The binder covered a patch of the transcription elongation factor GreA that was built largely from loops and strands, with a little helix. The patch offered a cluster of acidic side chains, a loop carrying a phenylalanine, and a mostly nonpolar stretch marked by prolines and an isoleucine.

The target sequence: MADKVYPMTEEGKAQLEAELENLKTVKRPEVIDRIKVARGFGDLSENSEYESAKDEQSTVESRIVAVETMLRYAQIIDANDAASDEVTLGRKVTFVEDGDDEEETYQIVGAAEADAFAGKISNESPIAQALVGKKVGDKVDIVTPGGQMTVKIVKVEG

The starting design, a helical minibinder of 80 residues: SEVMRRIEEIIEKLFKAYEGRPRSLSRLLIKLFLAVSELSEEKKREIEKKFRAILERMEREGDPEKALREMVDAFMEVLQ

Backbone model:
């Protein structure tokens, strides 16, 4: 992981910075206190709260390391030249599946910023990989667990 | 990962149950698949367990829309 670069937008970096601050100033102290309280019950081998708190501590510490690594090796993706109709990191792509008239819009983001239900898909995902480099008007075949779907790119913003 | 492959197989079976149904259901399932792929390996193991139980019930009851709602709920539980 030391050689990996983490592409992200400026907004994505700010979100990671805020998460890191929350982890360090809120979550970490909270879980440390949970462990301290749980130890006060005496018999740690049968203390489910102690075990739960230790699990949460491991999760919090792992996330802190991951976020610090992403921020250390962040590569900020700036706005490119004049507007282009090409799908690239940081841009929103709108497409319509063949046989359907409902549009779907996703923003292509780095893995650190991914949130599929918020419409942000990782540039490493199979869907983003099929779309990156394509242009408005292109028909693109995307492989999903349900099979191959064909979409037409109708708009690129950003 | 092997756990993600097993989750893909479960989701694939639900996609087959959607043949001839509104595409909005398939689009939600695709979003769920993407969201699960972003989870830690530990949470993926929890997801596989929950999704497998839901799939087995769906196969008995024949209600794939209900199964999808249950899978989204299960995903949200694991996120907490």
């Amino acid at each position: 992981m030391a050689d990996k670069v983490y592409p992200m937008t400026e907004e994505g970096k700010a979100q990671l910075e805020a998460e890191l601050e929350n982890l360090k100033t809120v979550k970490r102290p909270e879980v440390i206190d949970r462990i301290k309280v749980a130890r006060g019950f005496g018999d740690l081998s049968e203390n489910s709260e102690y075990e739960s708190a230790k699990d949460e501590q491991s999760t919090v510490e792992s996330r802190i390391v991951a976020v610090e690594t992403m921020l250390r090796y962040a590569q900020i993706i700036d706005a490119n030249d004049a507007a282009s109709d090409e799908v690239t990191l940081g841009r929103k792509v709108t497409f319509v599946e063949d046989g359907d008239d409902e549009e779907e819009t996703y923003q292509i983001v780095g893995a650190a910023e991914a949130d599929a239900f918020a419409g942000k898909i990782s540039n490493e995902s199979p869907i983003a990989q099929a779309l990156v480099g394509k242009k408005v008007g292109d028909k693109v075949d995307i492989v999903t667990p349900g099979g191959q779907m064909t979409v037409k790119i109708v708009k690129v913003e950003g | 990962s092997e756990v993600m492959r097993r989750i893909e197989e479960i989701i694939e079976k639900l996609f087959k149950a959607y043949e001839g149904r509104p595409r909005s259901l398939s689009r939600l399932l695709i979003k769920l698949f993407l969201a699960v792929s972003e989870l830690s390996e530990e949470k993926k193991r929890e997801i596989e367990k929950k999704f497998r139980a839901i799939l087995e019930r769906m196969e008995r009851e024949g209600d794939p829309e209900k199964a999808l709602r249950e899978m989204v709920d299960a995903f949200m539980e694991v996120l907490q």

Nothing here was measured at the bench: all structures and effects on binding are computed predictions.

At the start, the binder's first helix lay against the target's Pro145 and Gly146. Its second helix made most of the contacts, reaching GreA's acidic Glu97, Asp100, Glu102 and Glu104 as well as Tyr106, Ala114, Phe117, Ile127 and Pro145. Its fourth helix also touched Phe117. Each trial changed the best binder so far, called the incumbent, and was compared with it.

In trial 1, swapping Ala35 to Asn left the design a stronger predicted binder. The alanine, on the second helix, had rested against the target's Phe117. Asparagine instead lay against Asp115 and Ala116 in the same loop, forming hydrogen bonds to Asp115 and to the backbone of Ala116. The binder's Lys31 and Leu34 also came into contact with Ala116, and its Val72 with Phe117. A short amide is well suited to pairing with a loop's polar groups, and here it may have helped seat the whole loop. Asn35 was carried forward.

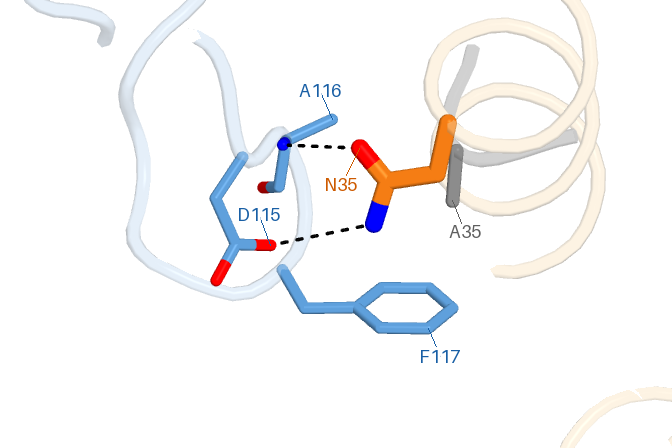
Ala35 to Asn beside Asp115, Ala116 and Phe117, with the old side chain in gray, the new one in orange and the target's residues in blue. Each close-up shows one of several predicted models, with close polar atoms joined by dashes; some don't hold up in repeat predictions, and the text doesn't count them.

For trial 2, Arg27 to Gly, the computed outcome against the incumbent was a large loss. This second-helix arginine had formed salt bridges with the target's Asp100, Glu102 and Glu104, and the variant could not be placed reliably on GreA. Glycine removes the positive charge and also tends to loosen a helix, so either effect could have contributed.

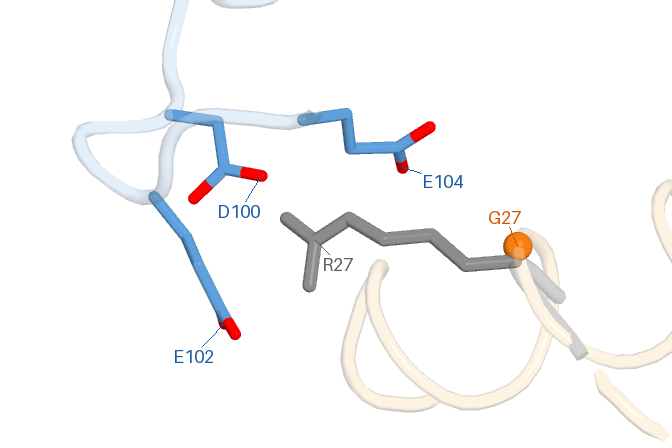
Arg27 to Gly, laid onto the earlier design's pose near the target's Asp100, Glu102 and Glu104.

Trial 3 introduced Leu32 to Met, and what came back was a steep decline in predicted binding. Both side chains reached from the second helix to the target's Phe117, but with methionine the binder's Val72 lost its contact with that ring. Branched leucine may have organized the packing there better than a flexible, unbranched chain, although the visible difference was small for so large a drop.

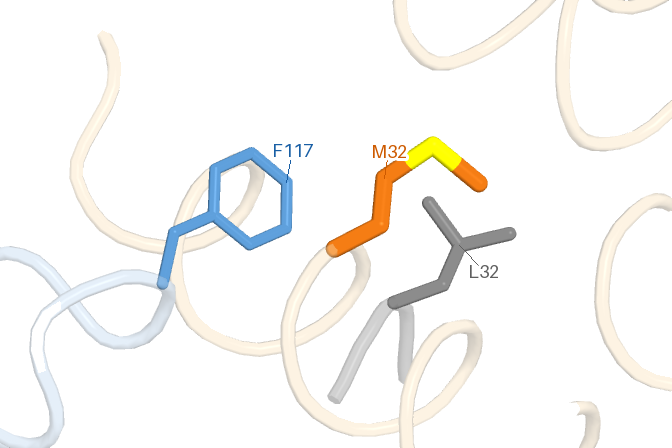
Leu32 to Met next to the target's Phe117.

Trial 4 gave reason to expect that Glu12 to Pro would make binding much weaker. The glutamate had leaned on the target's Pro145 from the first helix, and the variant had no dependable bound position. Proline lacks the backbone hydrogen that helical hydrogen bonding requires, so a distorted helix is a likely explanation.

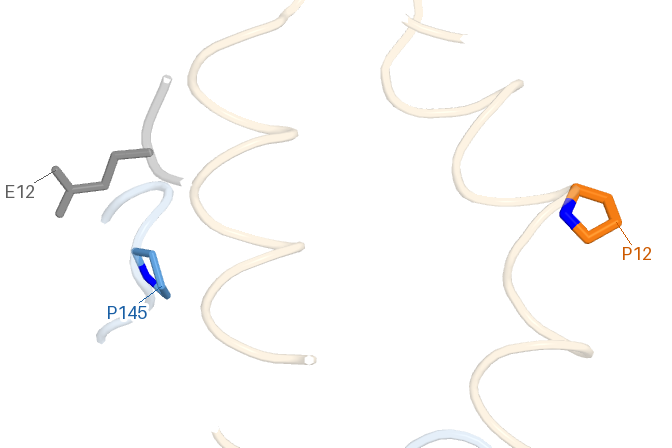
Glu12 to Pro, superimposed on the earlier design's pose beside the target's Pro145.

Swapping Phe33 to Trp in trial 5 made for a far stronger binder, as modelled. The phenylalanine had touched only the target's Pro145. Tryptophan kept that contact and extended from the second helix to Pro126, Ile127 and Thr144. Aromatic faces sit well against proline rings, and the larger indole apparently bridged a target helix and loop better than the phenyl ring had. Trp33 joined Asn35 in the incumbent.

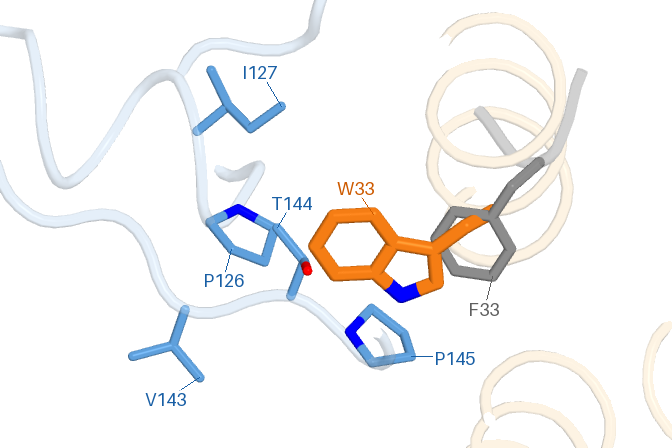
Phe33 to Trp among the target's Pro126, Ile127, Val143, Thr144 and Pro145.

The predicted outcome of trial 6, Arg27 to Lys, was a wash. Lysine retained the salt bridges to the target's Asp100 and Glu102, and still touched Glu104 without pairing with its charge. Taken with the glycine result, this suggested that a long, positive side chain mattered more than the exact set of salt bridges. The incumbent kept Arg27.

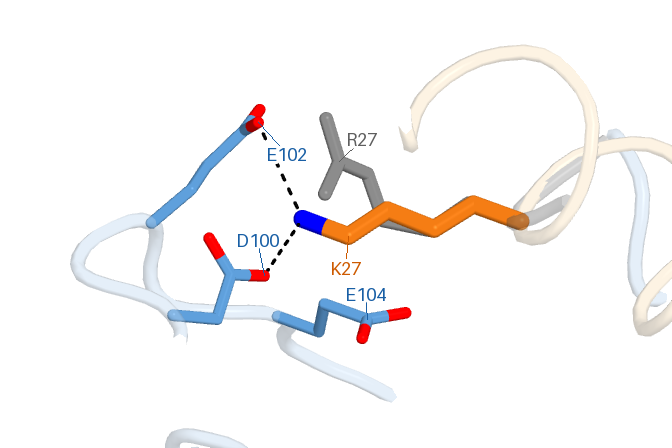
Arg27 to Lys facing the target's Asp100, Glu102 and Glu104.

Introducing Leu34 to Glu in trial 7 brought a sharp decline in modelled binding. The leucine, on the second helix, had nestled against the target's Ala116 and Ile127. Glutamate still touched Ile127 and made hydrogen bonds to its backbone and to Ser125, but no longer met Ala116. Those bonds probably could not repay the cost of taking a charged group out of water and putting it against a largely nonpolar surface.

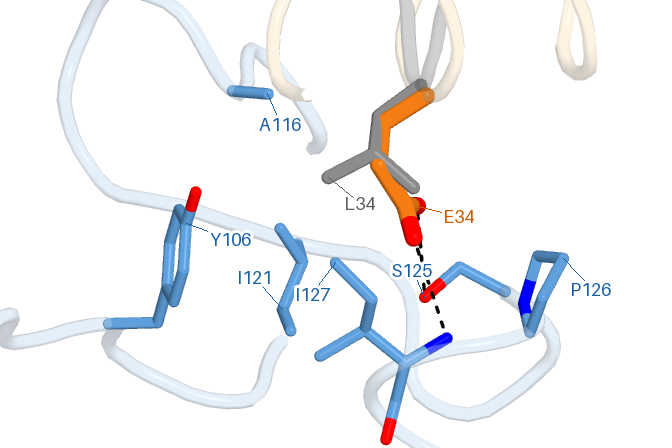
Leu34 to Glu with the target's Ala116, Ser125, Pro126 and Ile127.

Trial 8 combined Arg23 to His with Leu34 to Tyr, and there was reason to expect far weaker binding from the pair. In the incumbent, Arg23 on the second helix made a salt bridge with the target's Asp100 and a hydrogen bond to the backbone of Gly99, while Leu34 met Ala116 and Ile127. No convincing complex emerged for the variant. Histidine is shorter than arginine and mostly uncharged, and tyrosine is bulkier than leucine, but this trial alone could not divide the blame.

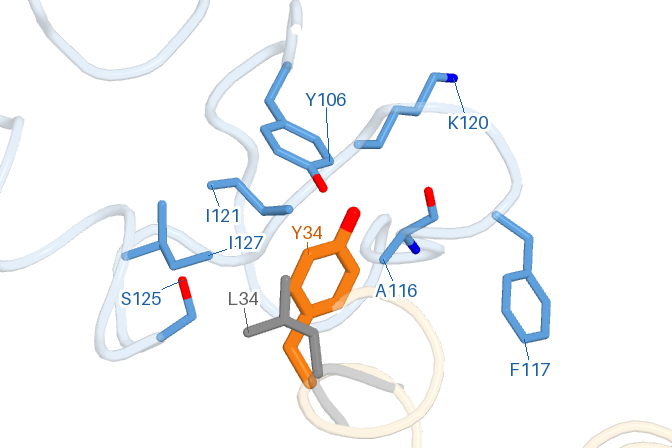
Leu34 to Tyr, overlaid on the earlier design's pose near the target's Tyr106, Ala116, Ile121 and Ile127.

In trial 9, swapping Ser37 to Arg left an equally good predicted binder. The serine had made no lasting contact with GreA, whereas arginine stretched from the second helix to the target's Pro126. That extra touch seemed to be worth little by itself, and the change was not kept.

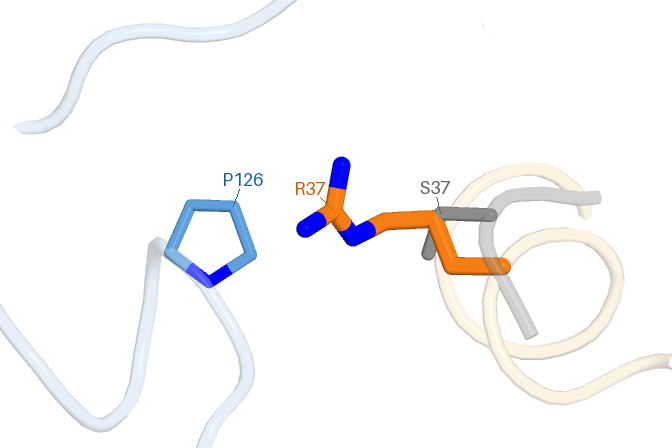
Ser37 to Arg beside the target's Pro126.

For Glu46 to Lys in trial 10, the computed comparison with the incumbent was a draw. Neither residue at this third-helix position engaged the target steadily, which probably explains why even a reversal of charge passed unnoticed. Glu46 stayed.

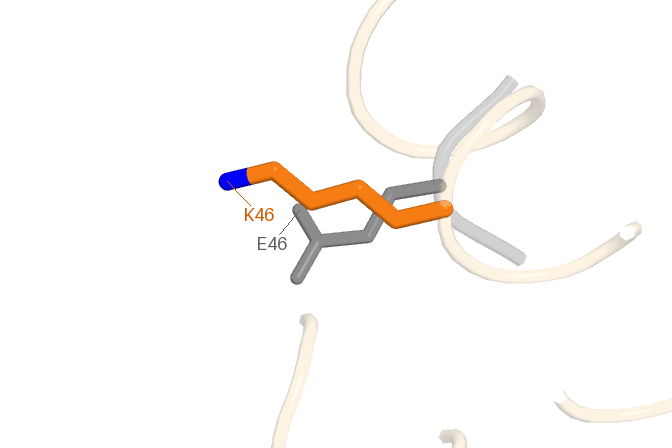
Glu46 to Lys, with no target residue close enough to be drawn.

Trial 11 introduced Lys31 to Tyr, and the result was a large fall in predicted binding. From the second helix, lysine had lain against the target's Tyr106, Ala116 and Phe117 without forming a salt bridge, a reminder that much of its side chain is hydrocarbon. With tyrosine, the binder's placement became uncertain. A rigid ring may not have fitted where a slim, flexible chain could.

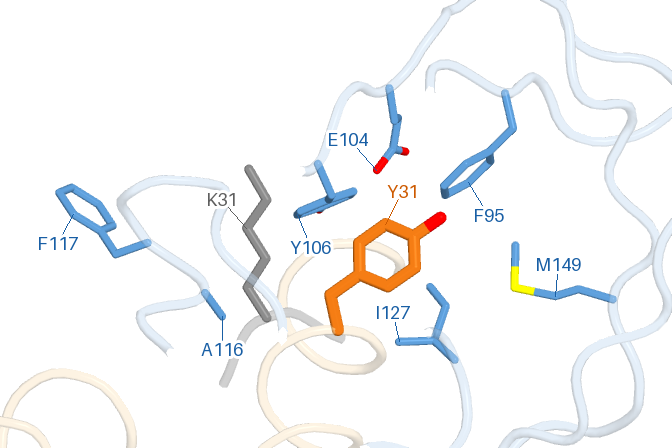
Lys31 to Tyr among target residues including Glu104, Tyr106, Ala116 and Phe117.

From trial 12, Glu42 to Asp, the expectation was binding neither stronger nor weaker. The change shortened a third-helix side chain while keeping its charge, and neither version had a persistent partner on GreA. The incumbent was unchanged.

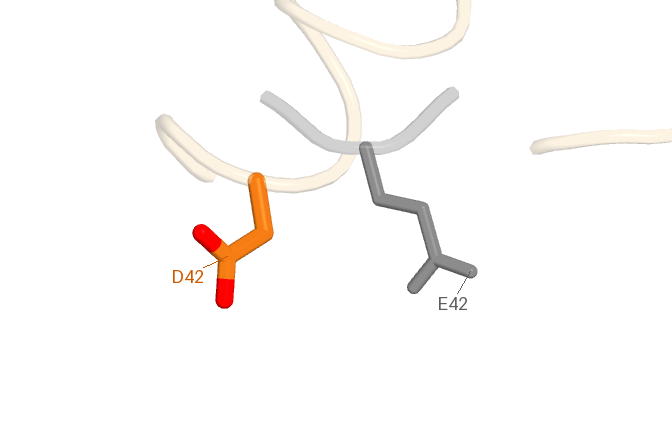
Glu42 to Asp, with no target residue near enough to appear.

Swapping both Tyr18 to Leu and Ser37 to Arg in trial 13 gave a stronger predicted binder. Arg37 again reached the target's Pro126, while position 18, on the binder's first helix, had no regular contact with GreA before or after. Since Arg37 alone had made no clear difference to this same incumbent, Leu18 presumably contributed, either by itself or together with the arginine. The contacts did not explain how. Both changes were carried forward.

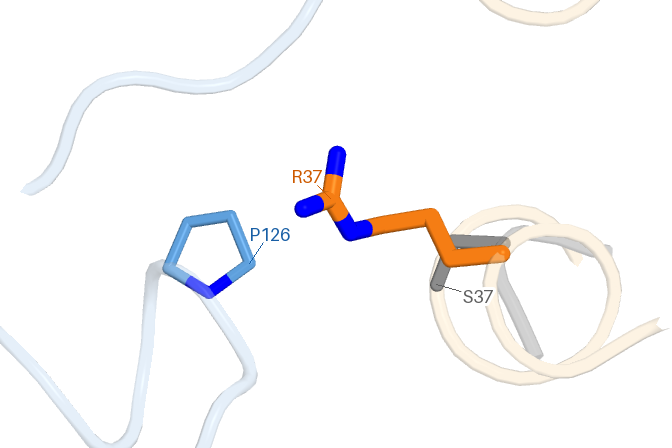
Ser37 to Arg, one of the paired changes, next to the target's Pro126.

The modelled outcome for trial 14, Glu38 to Thr, was a wash against the new incumbent. Glutamate had rested on the target's Ala114 from the second helix, and the shorter threonine only grazed it. That contact apparently contributed little. Glu38 remained.

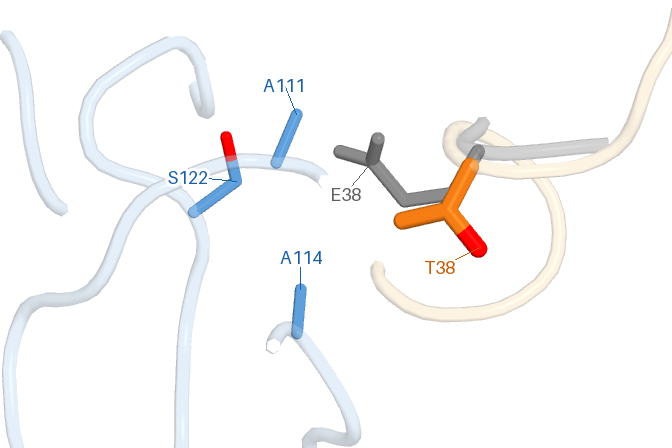
Glu38 to Thr near the target's Ala111, Ala114 and Ser122.

Introducing Leu34 to Tyr on its own, in trial 15, produced a severe decline in computed binding. Where leucine had fitted against the target's Ala116 and Ile127, tyrosine left the binder without a trustworthy placement. This change could therefore have been enough to account for trial 8, though the effect of His23 remained unknown. With both glutamate and tyrosine faring badly, the site seemed to call for a nonpolar side chain of moderate size.

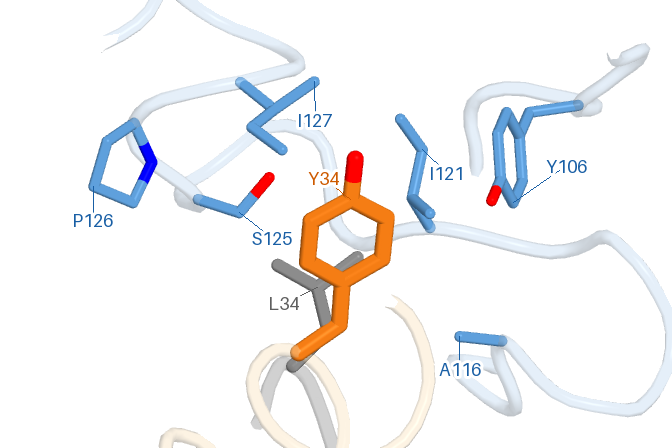
Leu34 to Tyr with the target's Tyr106, Ala116, Ile121, Ser125, Pro126 and Ile127.

Trial 16 paired Trp33 to Phe with Asn35 to Ala, and gave reason to expect much weaker binding. Phenylalanine touched the target's Pro126 and Pro145 but gave up Ile127 and Thr144. Alanine returned to Phe117, without the hydrogen bonds to Asp115 and Ala116. The binder's Lys31 and Leu34 also let go of Ala116, and its Glu8 of Pro145. The loss could not be apportioned between the two reversals, but it agreed with the separate gains in trials 1 and 5.

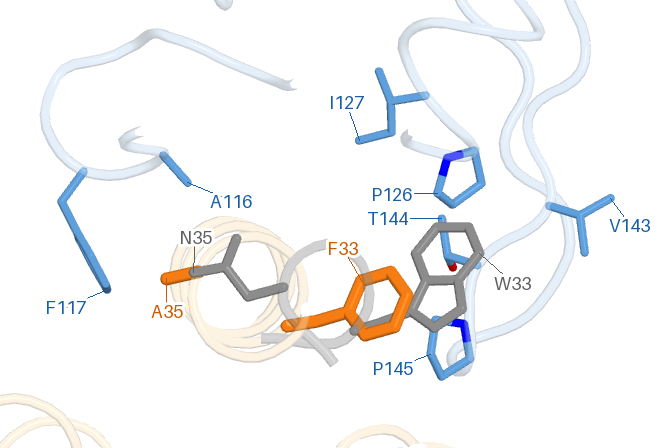
Trp33 to Phe and Asn35 to Ala, with target residues including Ala116, Phe117, Pro126, Ile127 and Pro145.

In trial 17, swapping Phe15 to Ser left the binder about as good as before, by prediction. The phenylalanine had covered the target's Pro145 and Gly146 from the first helix, whereas serine merely brushed Gly146. Despite its size, the ring seemed to add little there, perhaps because other binder residues also lay against that loop. The incumbent kept Phe15.

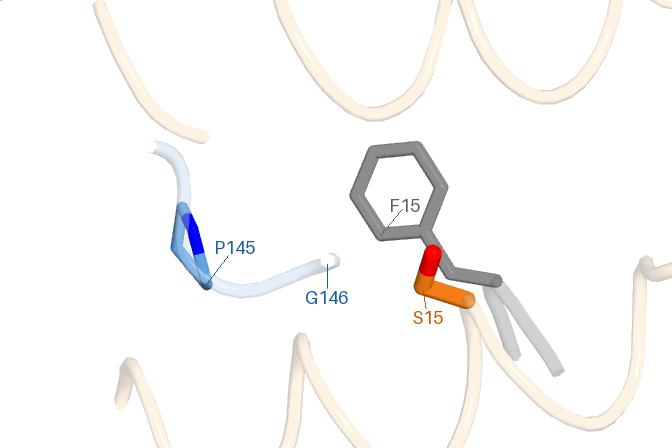
Phe15 to Ser beside the target's Pro145 and Gly146.

The best design overall was the one from trial 13, carrying Tyr18 to Leu, Phe33 to Trp, Ala35 to Asn and Ser37 to Arg. It ranked far above the start in predicted binding, and its interface was modelled with confidence.

Its sequence: SEVMRRIEEIIEKLFKALEGRPRSLSRLLIKLWLNVRELSEEKKREIEKKFRAILERMEREGDPEKALREMVDAFMEVLQ

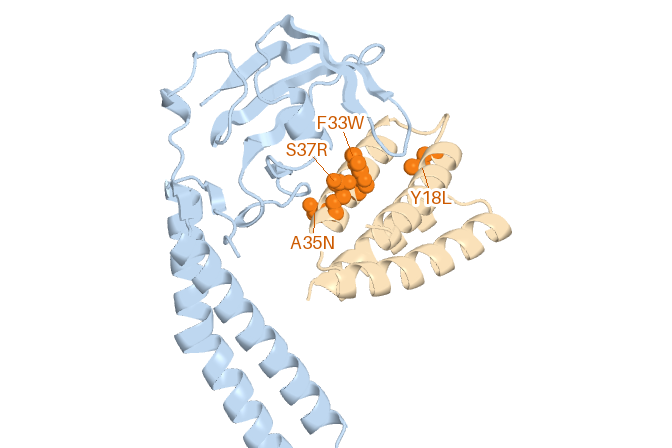
The final complex, with GreA in pale blue, the binder in pale orange and the binder's changed side chains, Leu18, Trp33, Asn35 and Arg37, as orange spheres.

For this face of GreA, the predictions favor an interface carried by the binder's second helix. They favor a broad aromatic side chain at position 33, where tryptophan spanned the target's Pro126, Ile127, Thr144 and Pro145, and a small hydrogen-bonding one at 35, where asparagine engaged Asp115 and Ala116. Position 27 needs a long, positive side chain, arginine or lysine, facing the acidic cluster. Of the residues tried, leucine suits 32, against the target's Phe117, and 34, against Ala116 and Ile127, while slender lysine suits 31. Leu18 and Arg37 are favored as a pair, and binder positions 15, 38, 42 and 46 each tolerated the one substitution tested.

The predictions argue against proline at 12 or glycine at 27, both within helices, against a bulky tyrosine at 31 or 34, and against even the mild step to methionine at 32. They also disfavor an acidic residue at 34, despite the hydrogen bonds it can make.